The target was endoribonuclease YbeY from the Patescibacteria group.

Target sequence: MNSLWEKLKNRVLGRKYDLSLFFLPEKEMRRLNSTYRKKDYPANVLSFPLSKTAGEILINSFYKRKVKASTYLFIHSLLHLKGLGHGKRMSETETRMLRAIYPERYEAIMKEFFVSE

Starting nanobody (VHH), numbered sequentially along the chain: QVQLVESGGGLVQPGGSLRLSCAASGRGFNKRAINWVRQPPGKGLEWVSGIMAFTGATVYADSVEGRFTIIRDNDKKMVYLQMTSLKTEDTAVYYCAKDSESGAYSVDGLDSEGQGTQVTVSS

Backbone model:
Amino acid sequence: MNSLWEKLKNRVLGRKYDLSLFFLPEKEMRRLNSTYRKKDYPANVLSFPLSKTAGEILINSFYKRKVKASTYLFIHSLLHLKGLGHGKRMSETETRMLRAIYPERYEAIMKEFFVSE
Amino acid sequence: QVQLVESGGGLVQPGGSLRLSCAASGRGFNKRAINWVRQPPGKGLEWVSGIMAFTGATVYADSVEGRFTIIRDNDKKMVYLQMTSLKTEDTAVYYCAKDSESGAYSVDGLDSEGQGTQVTVSS
Repeated sequence: MNSLWEKLKNRVLGRKYDLSLFFLPEKEMRRLNSTYRKKDYPANVLSFPLSKTAGEILINSFYKRKVKASTYLFIHSLLHLKGLGHGKRMSETETRMLRAIYPERYEAIMKEFFVSE
Repeated sequence: QVQLVESGGGLVQPGGSLRLSCAASGRGFNKRAINWVRQPPGKGLEWVSGIMAFTGATVYADSVEGRFTIIRDNDKKMVYLQMTSLKTEDTAVYYCAKDSESGAYSVDGLDSEGQGTQVTVSS
């Protein structure tokens, strides 16, 4: 986990949270999305809370070298693990966090994901 | 805290097979992704493979995809690395570790407490 992502994780979940993260091929993201969410398409990201202090994040490897896009997906996943559902609070929080990192690009980055998770 | 100890290394010919073992002790094994990393002679650490605790999702470095298989046995608190079609470039000390990032993001976050296990692939 890079320095920025470690700071984001610690801010949202705390330093003692056990976070595991893999990038997976689209085929595996589709299979897991079907198994756990009953959706037949490759997810961009999947997150699984294991406990109050542990969770797993899986990101589609399509985004592995797309740093800004994958950072948005990571923030989105951290907020899900924190317990936020899709809605106004999630959208406002991820916008604020992404804007702090990419003040000129955050709207364009988020627009890529309007056909969202 | 989980502690990890590697074993099963050895000398093998190119094209051969070997299975490494990672024995876990302590608490929290079932909450942690486990990774294999390796250090070739005179080089830095290189991430090899990982396996998630809950989903069981596996991921491999491009250099080992199709040749290595990571396996997790929660009942025995073991992770294995089944290596086949071994090449001389697979020669390294192999470590299992927790909390490593997937891919080559950073091995600095590795928590490997073992001495590693030497794999030597030589004709």

All structures and effects on binding were computational predictions, not measurements.

## Variant 1

In G50M/V59Y/Y105Q, binder Gly50 had grazed target Phe22, Val59 had rested against that ring, and Tyr105 had contacted target Phe23 and Lys64. The combination was expected to reduce affinity sharply. No reliable pose emerged; crowding around Phe22 was possible, but no substitution could be singled out.

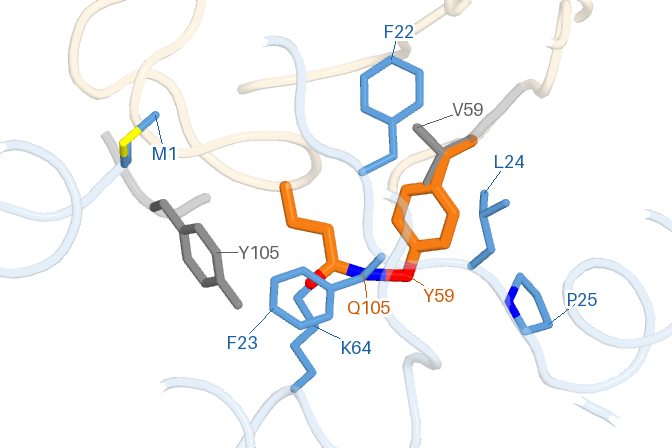
V59Y/Y105Q laid onto the earlier pose near target Phe22, Phe23 and Lys64, with old side chains gray, new ones orange and target residues blue. Throughout, dashed lines are the polar contacts of just the one model drawn; some don't hold up in repeat predictions, and the text doesn't count them.

## Variant 2

M52V/V59W replaced binder Met52, which lay across target Ser20, Leu21, Phe22, Glu56 and Leu58, and binder Val59, which also touched Phe22. A large reduction in affinity was expected, and the complex could not be modelled with confidence. Valine may have lacked methionine's reach, or tryptophan may have been too bulky.

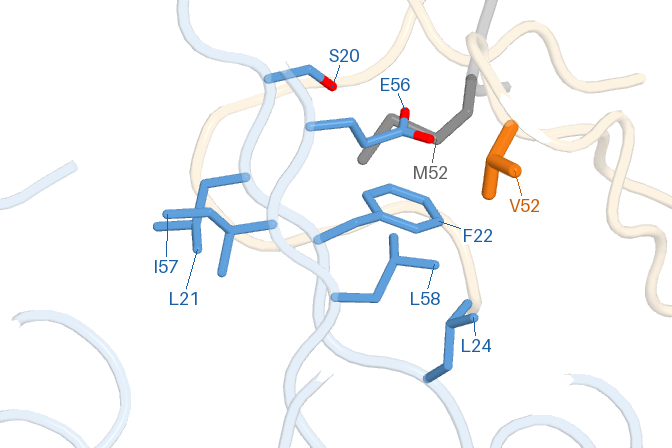
M52V beside target Ser20, Phe22, Glu56 and Leu58.

## Variant 3

F54L removed a binder ring that sat against target Tyr36, Phe48 and Leu50, at a position whose backbone hydrogen-bonded to target Glu56. This substitution alone was expected to reduce affinity greatly. The pose became uncertain, suggesting that leucine, although hydrophobic, could not replace a broad, flat ring against this aromatic patch.

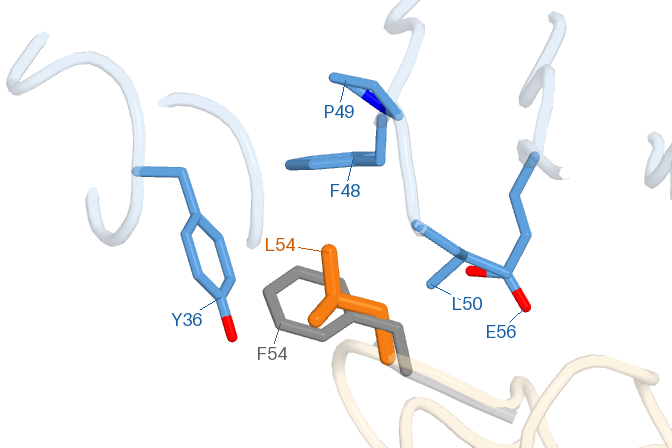
F54L with target Tyr36, Phe48 and Leu50.

## Variant 4

R32K/S102F altered binder Arg32, salt-bridged to target Asp18, and Ser102, which touched target Phe22 and hydrogen-bonded to the backbone on either side of it. Predicted affinity was essentially unchanged, and neither substitution was kept. Lys32 preserved the salt bridge, while Phe102 lay against target Met1, Trp5, Glu6, Lys9, Leu19 and Phe74. The new packing may have merely offset the lost hydrogen bonds.

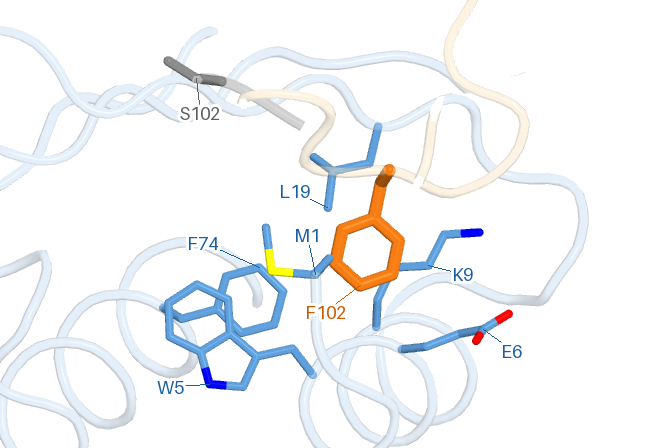
S102F near target Trp5, Leu19 and Phe74, with the old binder laid onto the new pose.

## Variant 5

Y105N shortened binder Tyr105, which had leaned on target Phe23 and Lys64. It was expected to enhance affinity, and the variant became the reference. Asn105 gave up Lys64 but stayed against Phe23 and hydrogen-bonded to its backbone, while binder Ala57 gained contact with target Leu58. A small amide probably suited the exposed backbone of this strand better than a large ring.

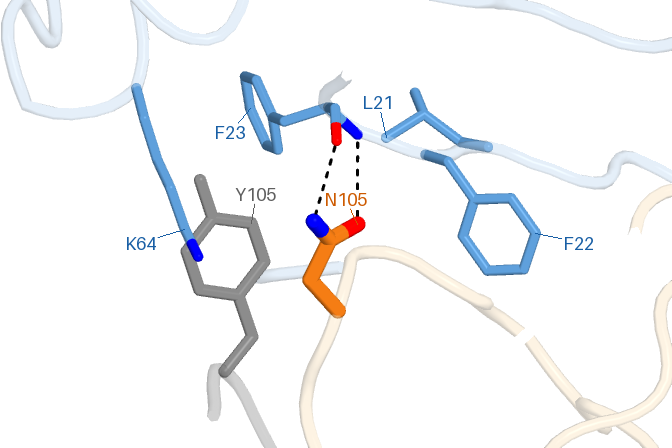
Y105N near target Phe23 and Lys64, with the old binder laid onto the new pose.

## Variant 6

Before K31I/N35V/G103S, binder Lys31 touched target Ala54, Asn35 touched target Phe22, and Gly103 skimmed target Leu21 and Phe22. An enhancement in affinity was expected, and all three entered the reference. Ile31 added contact with target Asp18, Val35 remained on Phe22, and Ser103 only brushed target Met1. Binder Asp99 also gained a hydrogen bond to the Leu21 backbone. Nonpolar packing against the target's strands may have helped, although the individual effects were not separated.

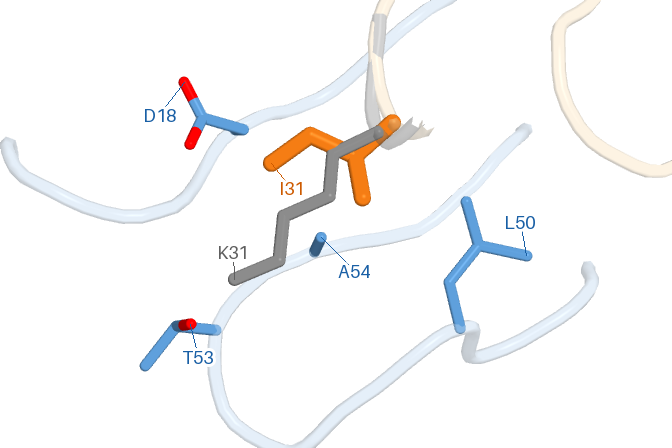
K31I beside target Asp18, Leu50 and Ala54.

## Variant 7

A104F enlarged binder Ala104, which contacted target Met1 and Phe23. The substitution was expected to reduce affinity. Phe104 additionally reached target Trp5 and Leu21, but binder Asp99 lost its hydrogen bond to Leu21. The ring may have displaced the binder loop from the strand.

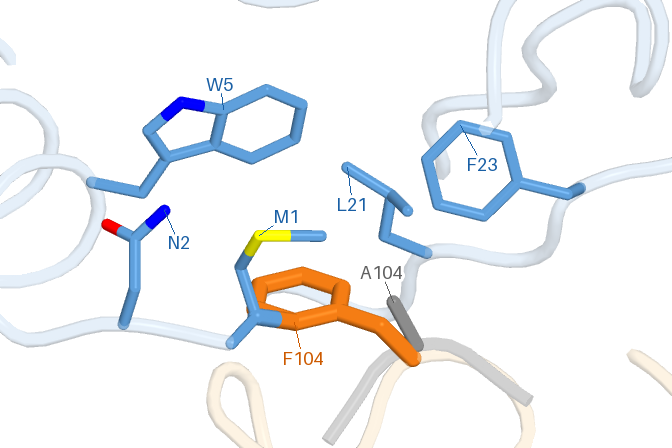
A104F among target Met1, Trp5, Leu21 and Phe23.

## Variant 8

F54R/N105E placed charges at binder Phe54, on target Tyr36, Phe48 and Leu50, and at Asn105, bonded to the backbone of target Phe23. Predicted affinity fell steeply, with no dependable pose. Arginine probably suited the nonpolar patch poorly, and glutamate lacked asparagine's ability to donate a side-chain hydrogen bond.

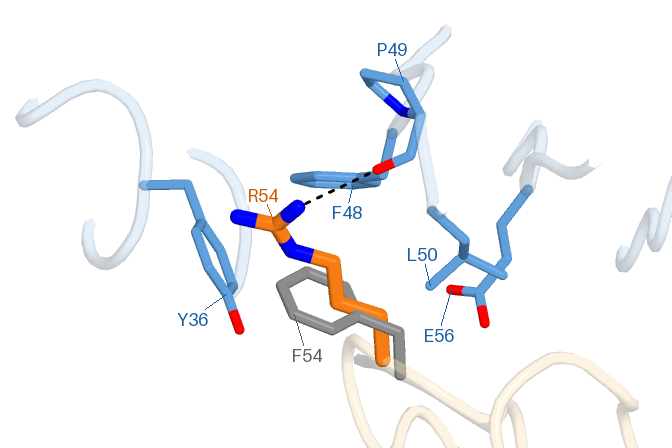
F54R with target Tyr36, Phe48 and Leu50.

## Variant 9

D99F/S103N changed binder Asp99, which bonded to the backbone of target Leu21 and touched Phe22, and binder Ser103, marginally in contact with target Met1. The pair was expected to reduce affinity. Phe99 lay along target Leu19 to Phe22 without the hydrogen bond, while Asn103 stayed peripheral. As in variant 7, extra packing apparently failed to repay that loss.

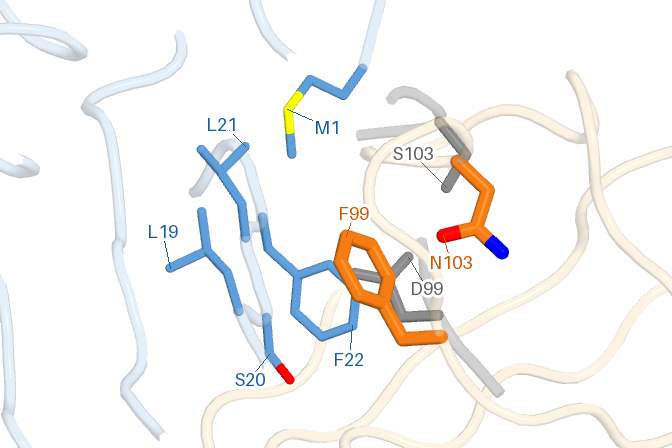
D99F/S103N near target Met1, Leu21 and Phe22.

## Variant 10

R32K/F54I involved binder Arg32, paired with target Asp18, and Phe54, seated on target Tyr36, Phe48 and Leu50. Affinity was expected to drop substantially. Lys32 retained the salt bridge, whereas Ile54 kept Phe48 and Leu50 but missed Tyr36. Since R32K had been tolerated in variant 4, the missing ring was the likelier cause.

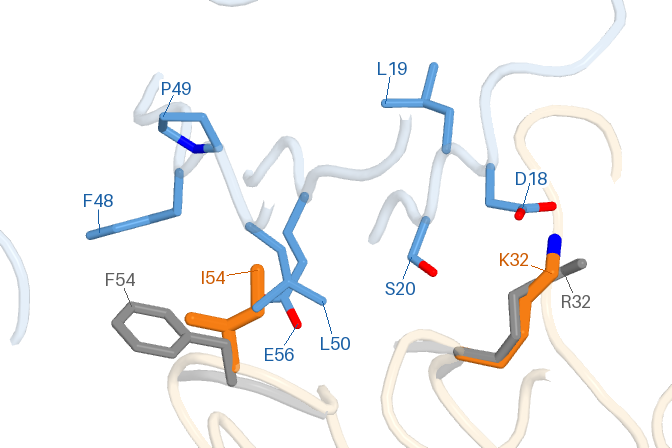
R32K/F54I with target Asp18, Phe48, Leu50 and Glu56.

## Variant 11

F54T put a small polar side chain where binder Phe54 had met target Tyr36, Phe48 and Leu50. It was expected to reduce affinity severely. Thr54 held only Leu50 and its backbone bond to target Glu56, and binder Thr55 lost its own backbone bond to Glu56. The ring thus seemed both to cover the patch and to position its loop.

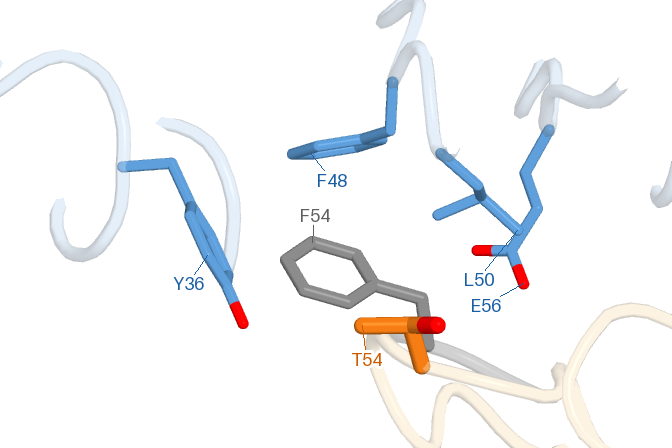
F54T beside target Tyr36, Phe48, Leu50 and Glu56.

## Variant 12

In R32K/T55R/S103L, binder Thr55 had touched target Phe48 and bonded to target Glu56 through both backbone and side chain. Binder Arg32 had paired with target Asp18, and Ser103 had grazed target Met1. Much lower affinity was predicted, and the binder could not be placed reliably. Disruption of threonine's short-range bonds was a plausible but unisolated cause.

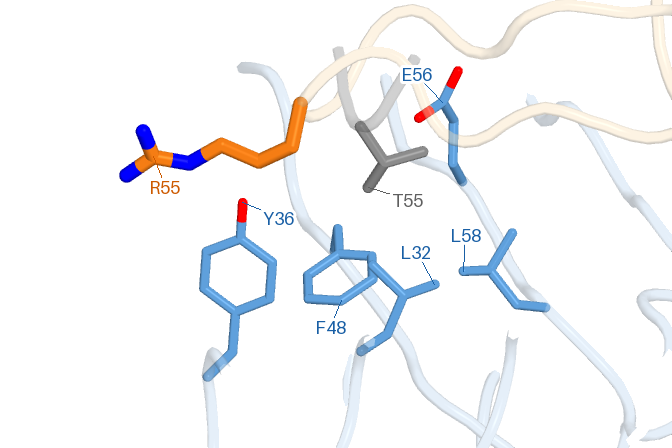
T55R near target Tyr36, Phe48 and Glu56.

## Variant 13

A33I/T58K/S102I replaced binder Ala33, backbone-bonded to target Ser20 and resting on Phe22; binder Thr58, at the fringe of target Leu24 and Glu28; and binder Ser102, by then backbone-bonded to target Met1. Together they were expected to reduce affinity greatly. No trustworthy pose was available to explain this, though isoleucine may have crowded the close approach at position 33.

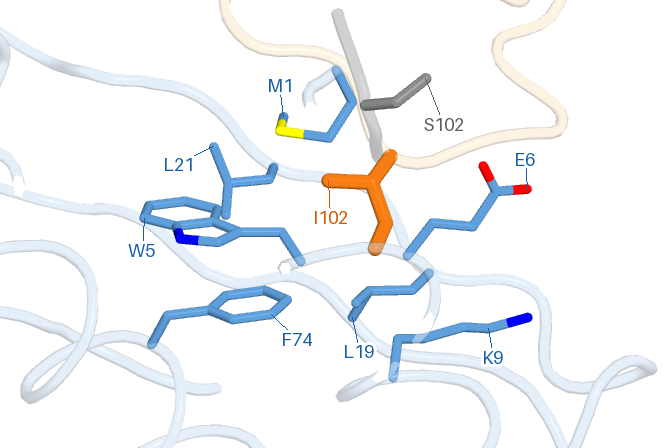
S102I near target Met1, Trp5 and Leu21.

## Variant 14

R32A/G56K truncated binder Arg32, the salt-bridge partner of target Asp18, and replaced binder Gly56, which had no stable target contact. The variant was expected to enhance affinity and became the reference. Ala32 only skimmed target Ser20 and Lys56 made no lasting contact, but binder Lys98 now paired with Asp18. Binder Ile31 and Thr55 gained target Leu50 and Leu58, respectively. Binder Glu101 lost a salt bridge to target Lys9, and Ser102 its backbone bond to target Met1. The benefit seemed to come from a resettled interface and could not be assigned to either substitution.

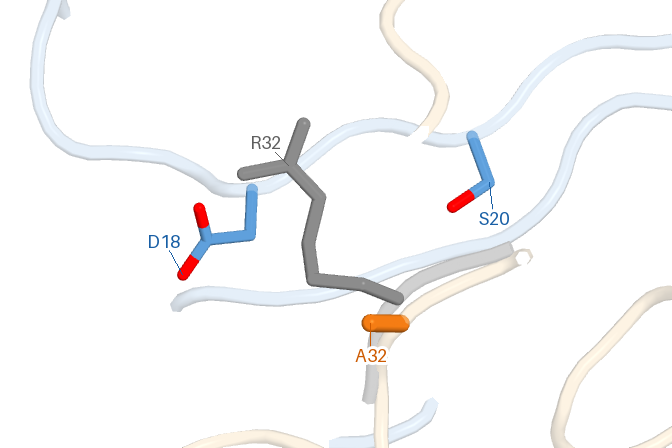
R32A beside target Asp18 and Ser20.

## Variant 15

E101F/D111T removed two binder acids. Glu101 had touched target Lys9, Leu19 and Phe74, bonded backbone to backbone with Leu19, and sat near the like-charged target Glu6; binder Asp111 had no persistent contact. Affinity was expected to stay about level, so the reference stood. Phe101 added packing on target Trp5, Glu6, Ser20 and Leu21, while Thr111 remained uninvolved. Binder Ala33 and Asp99 lost their hydrogen bonds, perhaps cancelling any gain.

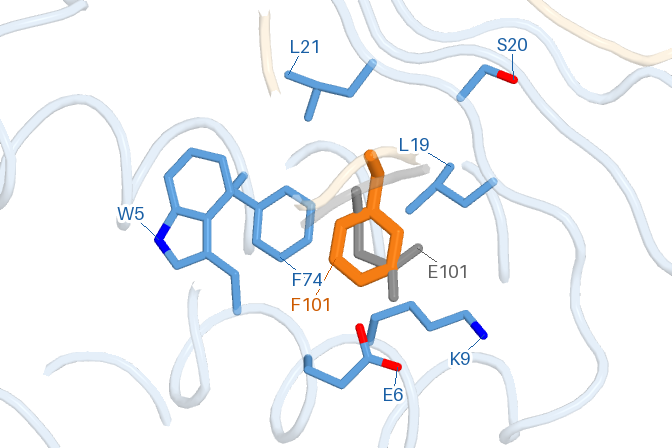
E101F among target Trp5, Glu6, Lys9, Leu19 and Phe74.

## Variant 16

M52K introduced a charge where binder Met52 spanned target Ser20, Leu21, Phe22, Glu56 and Leu58. A large loss of affinity was expected. Lys52 hydrogen-bonded to Ser20, but binder Ala33 and Thr55 lost their backbone bonds and Ile31 left target Asp18. Burying a charge probably cost more than the new bonds returned.

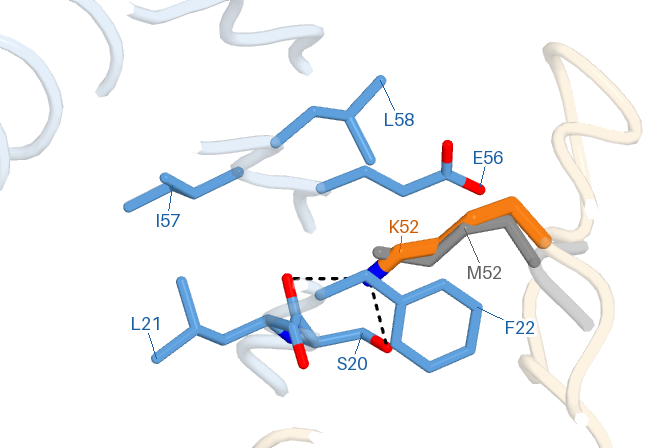
M52K with target Ser20, Phe22, Glu56 and Leu58.

## Variant 17

V35N/S100G/A104G changed binder Val35 on target Phe22, Ser100 at the edge of target Leu19 and Leu21, and Ala104 on target Phe23. The set was expected to reduce affinity. Asn35 still touched Phe22, Gly100 made no stable contact, and Gly104 traded Phe23 for a backbone bond to Leu21. Binder Ala33 lost its bond to target Ser20, and binder Asp99 and Glu101 lost some packing. The glycines may have loosened the loop.

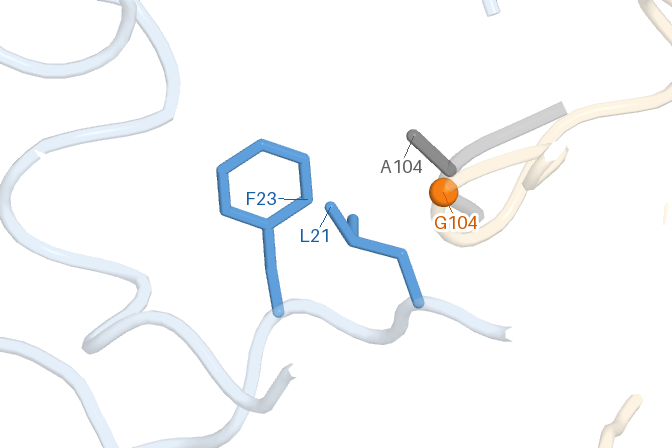
A104G beside target Leu21 and Phe23.

## Variant 18

T58G/N105V replaced binder Thr58, which scarcely reached target Leu24, and Asn105, which packed against and hydrogen-bonded to target Phe23. Predicted affinity was greatly reduced, and the pose was unresolved. Valine's side chain could not supply that hydrogen bond, although glycine may also have destabilized the binder.

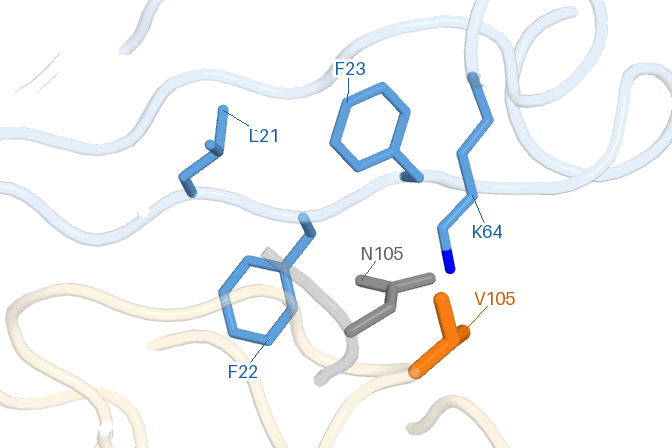
N105V near target Phe22, Phe23 and Lys64.

## Variant 19

F54N/E101I altered binder Phe54, on target Tyr36, Phe48 and Leu50, and Glu101, on target Lys9, Leu19 and Phe74. A reduction in affinity was expected. Asn54 lost both aromatic partners, while Ile101 gained packing on target Met1 and Glu6 but lost Phe74 and the backbone bond to Leu19. Ring loss probably contributed, though the contacts did not explain why the penalty was milder than in other Phe54 variants.

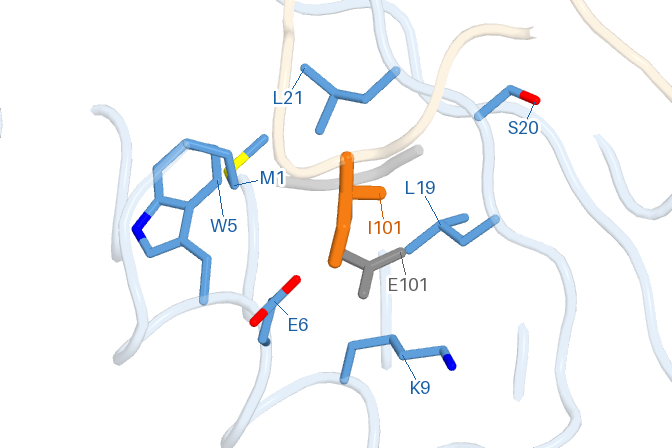
E101I near target Met1, Glu6, Lys9 and Leu19.

## Final design and target preferences

Variant 14 was the best overall. It carried K31I/R32A/N35V/G56K/G103S/Y105N, which together were expected to enhance affinity greatly over the start.

Final sequence: QVQLVESGGGLVQPGGSLRLSCAASGRGFNIAAIVWVRQPPGKGLEWVSGIMAFTKATVYADSVEGRFTIIRDNDKKMVYLQMTSLKTEDTAVYYCAKDSESSANSVDGLDSEGQGTQVTVSS

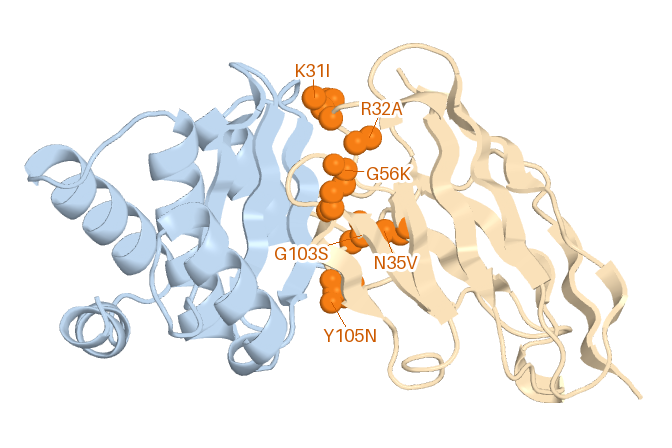
The final complex, with the target pale blue, the binder pale orange and side chains that differ from the start as orange spheres.

The predictions favored a nonpolar core, with an aromatic ring at binder position 54 against target Tyr36, Phe48 and Leu50, and a long, uncharged methionine at 52 spanning target Phe22 and Leu58. Compact valines at binder positions 35 and 59 flanked Phe22, and isoleucine at 31 reached Leu50.

Around this core, they favored small residues hydrogen-bonded to the target's strands: binder Ala33 to target Ser20, Ala53 and Thr55 to target Glu56, and Asp99 and Asn105 to the backbone of target Leu21 and Phe23. Binder Arg32 was dispensable in a design where Lys98 paired with target Asp18.

The predictions most clearly disfavored removing the ring at binder position 54, placing lysine at 52 or putting phenylalanine at 104. Variants with added rings at 99, 101, 102 or 104 gained packing but lost hydrogen bonds to the target, and none was expected to enhance affinity.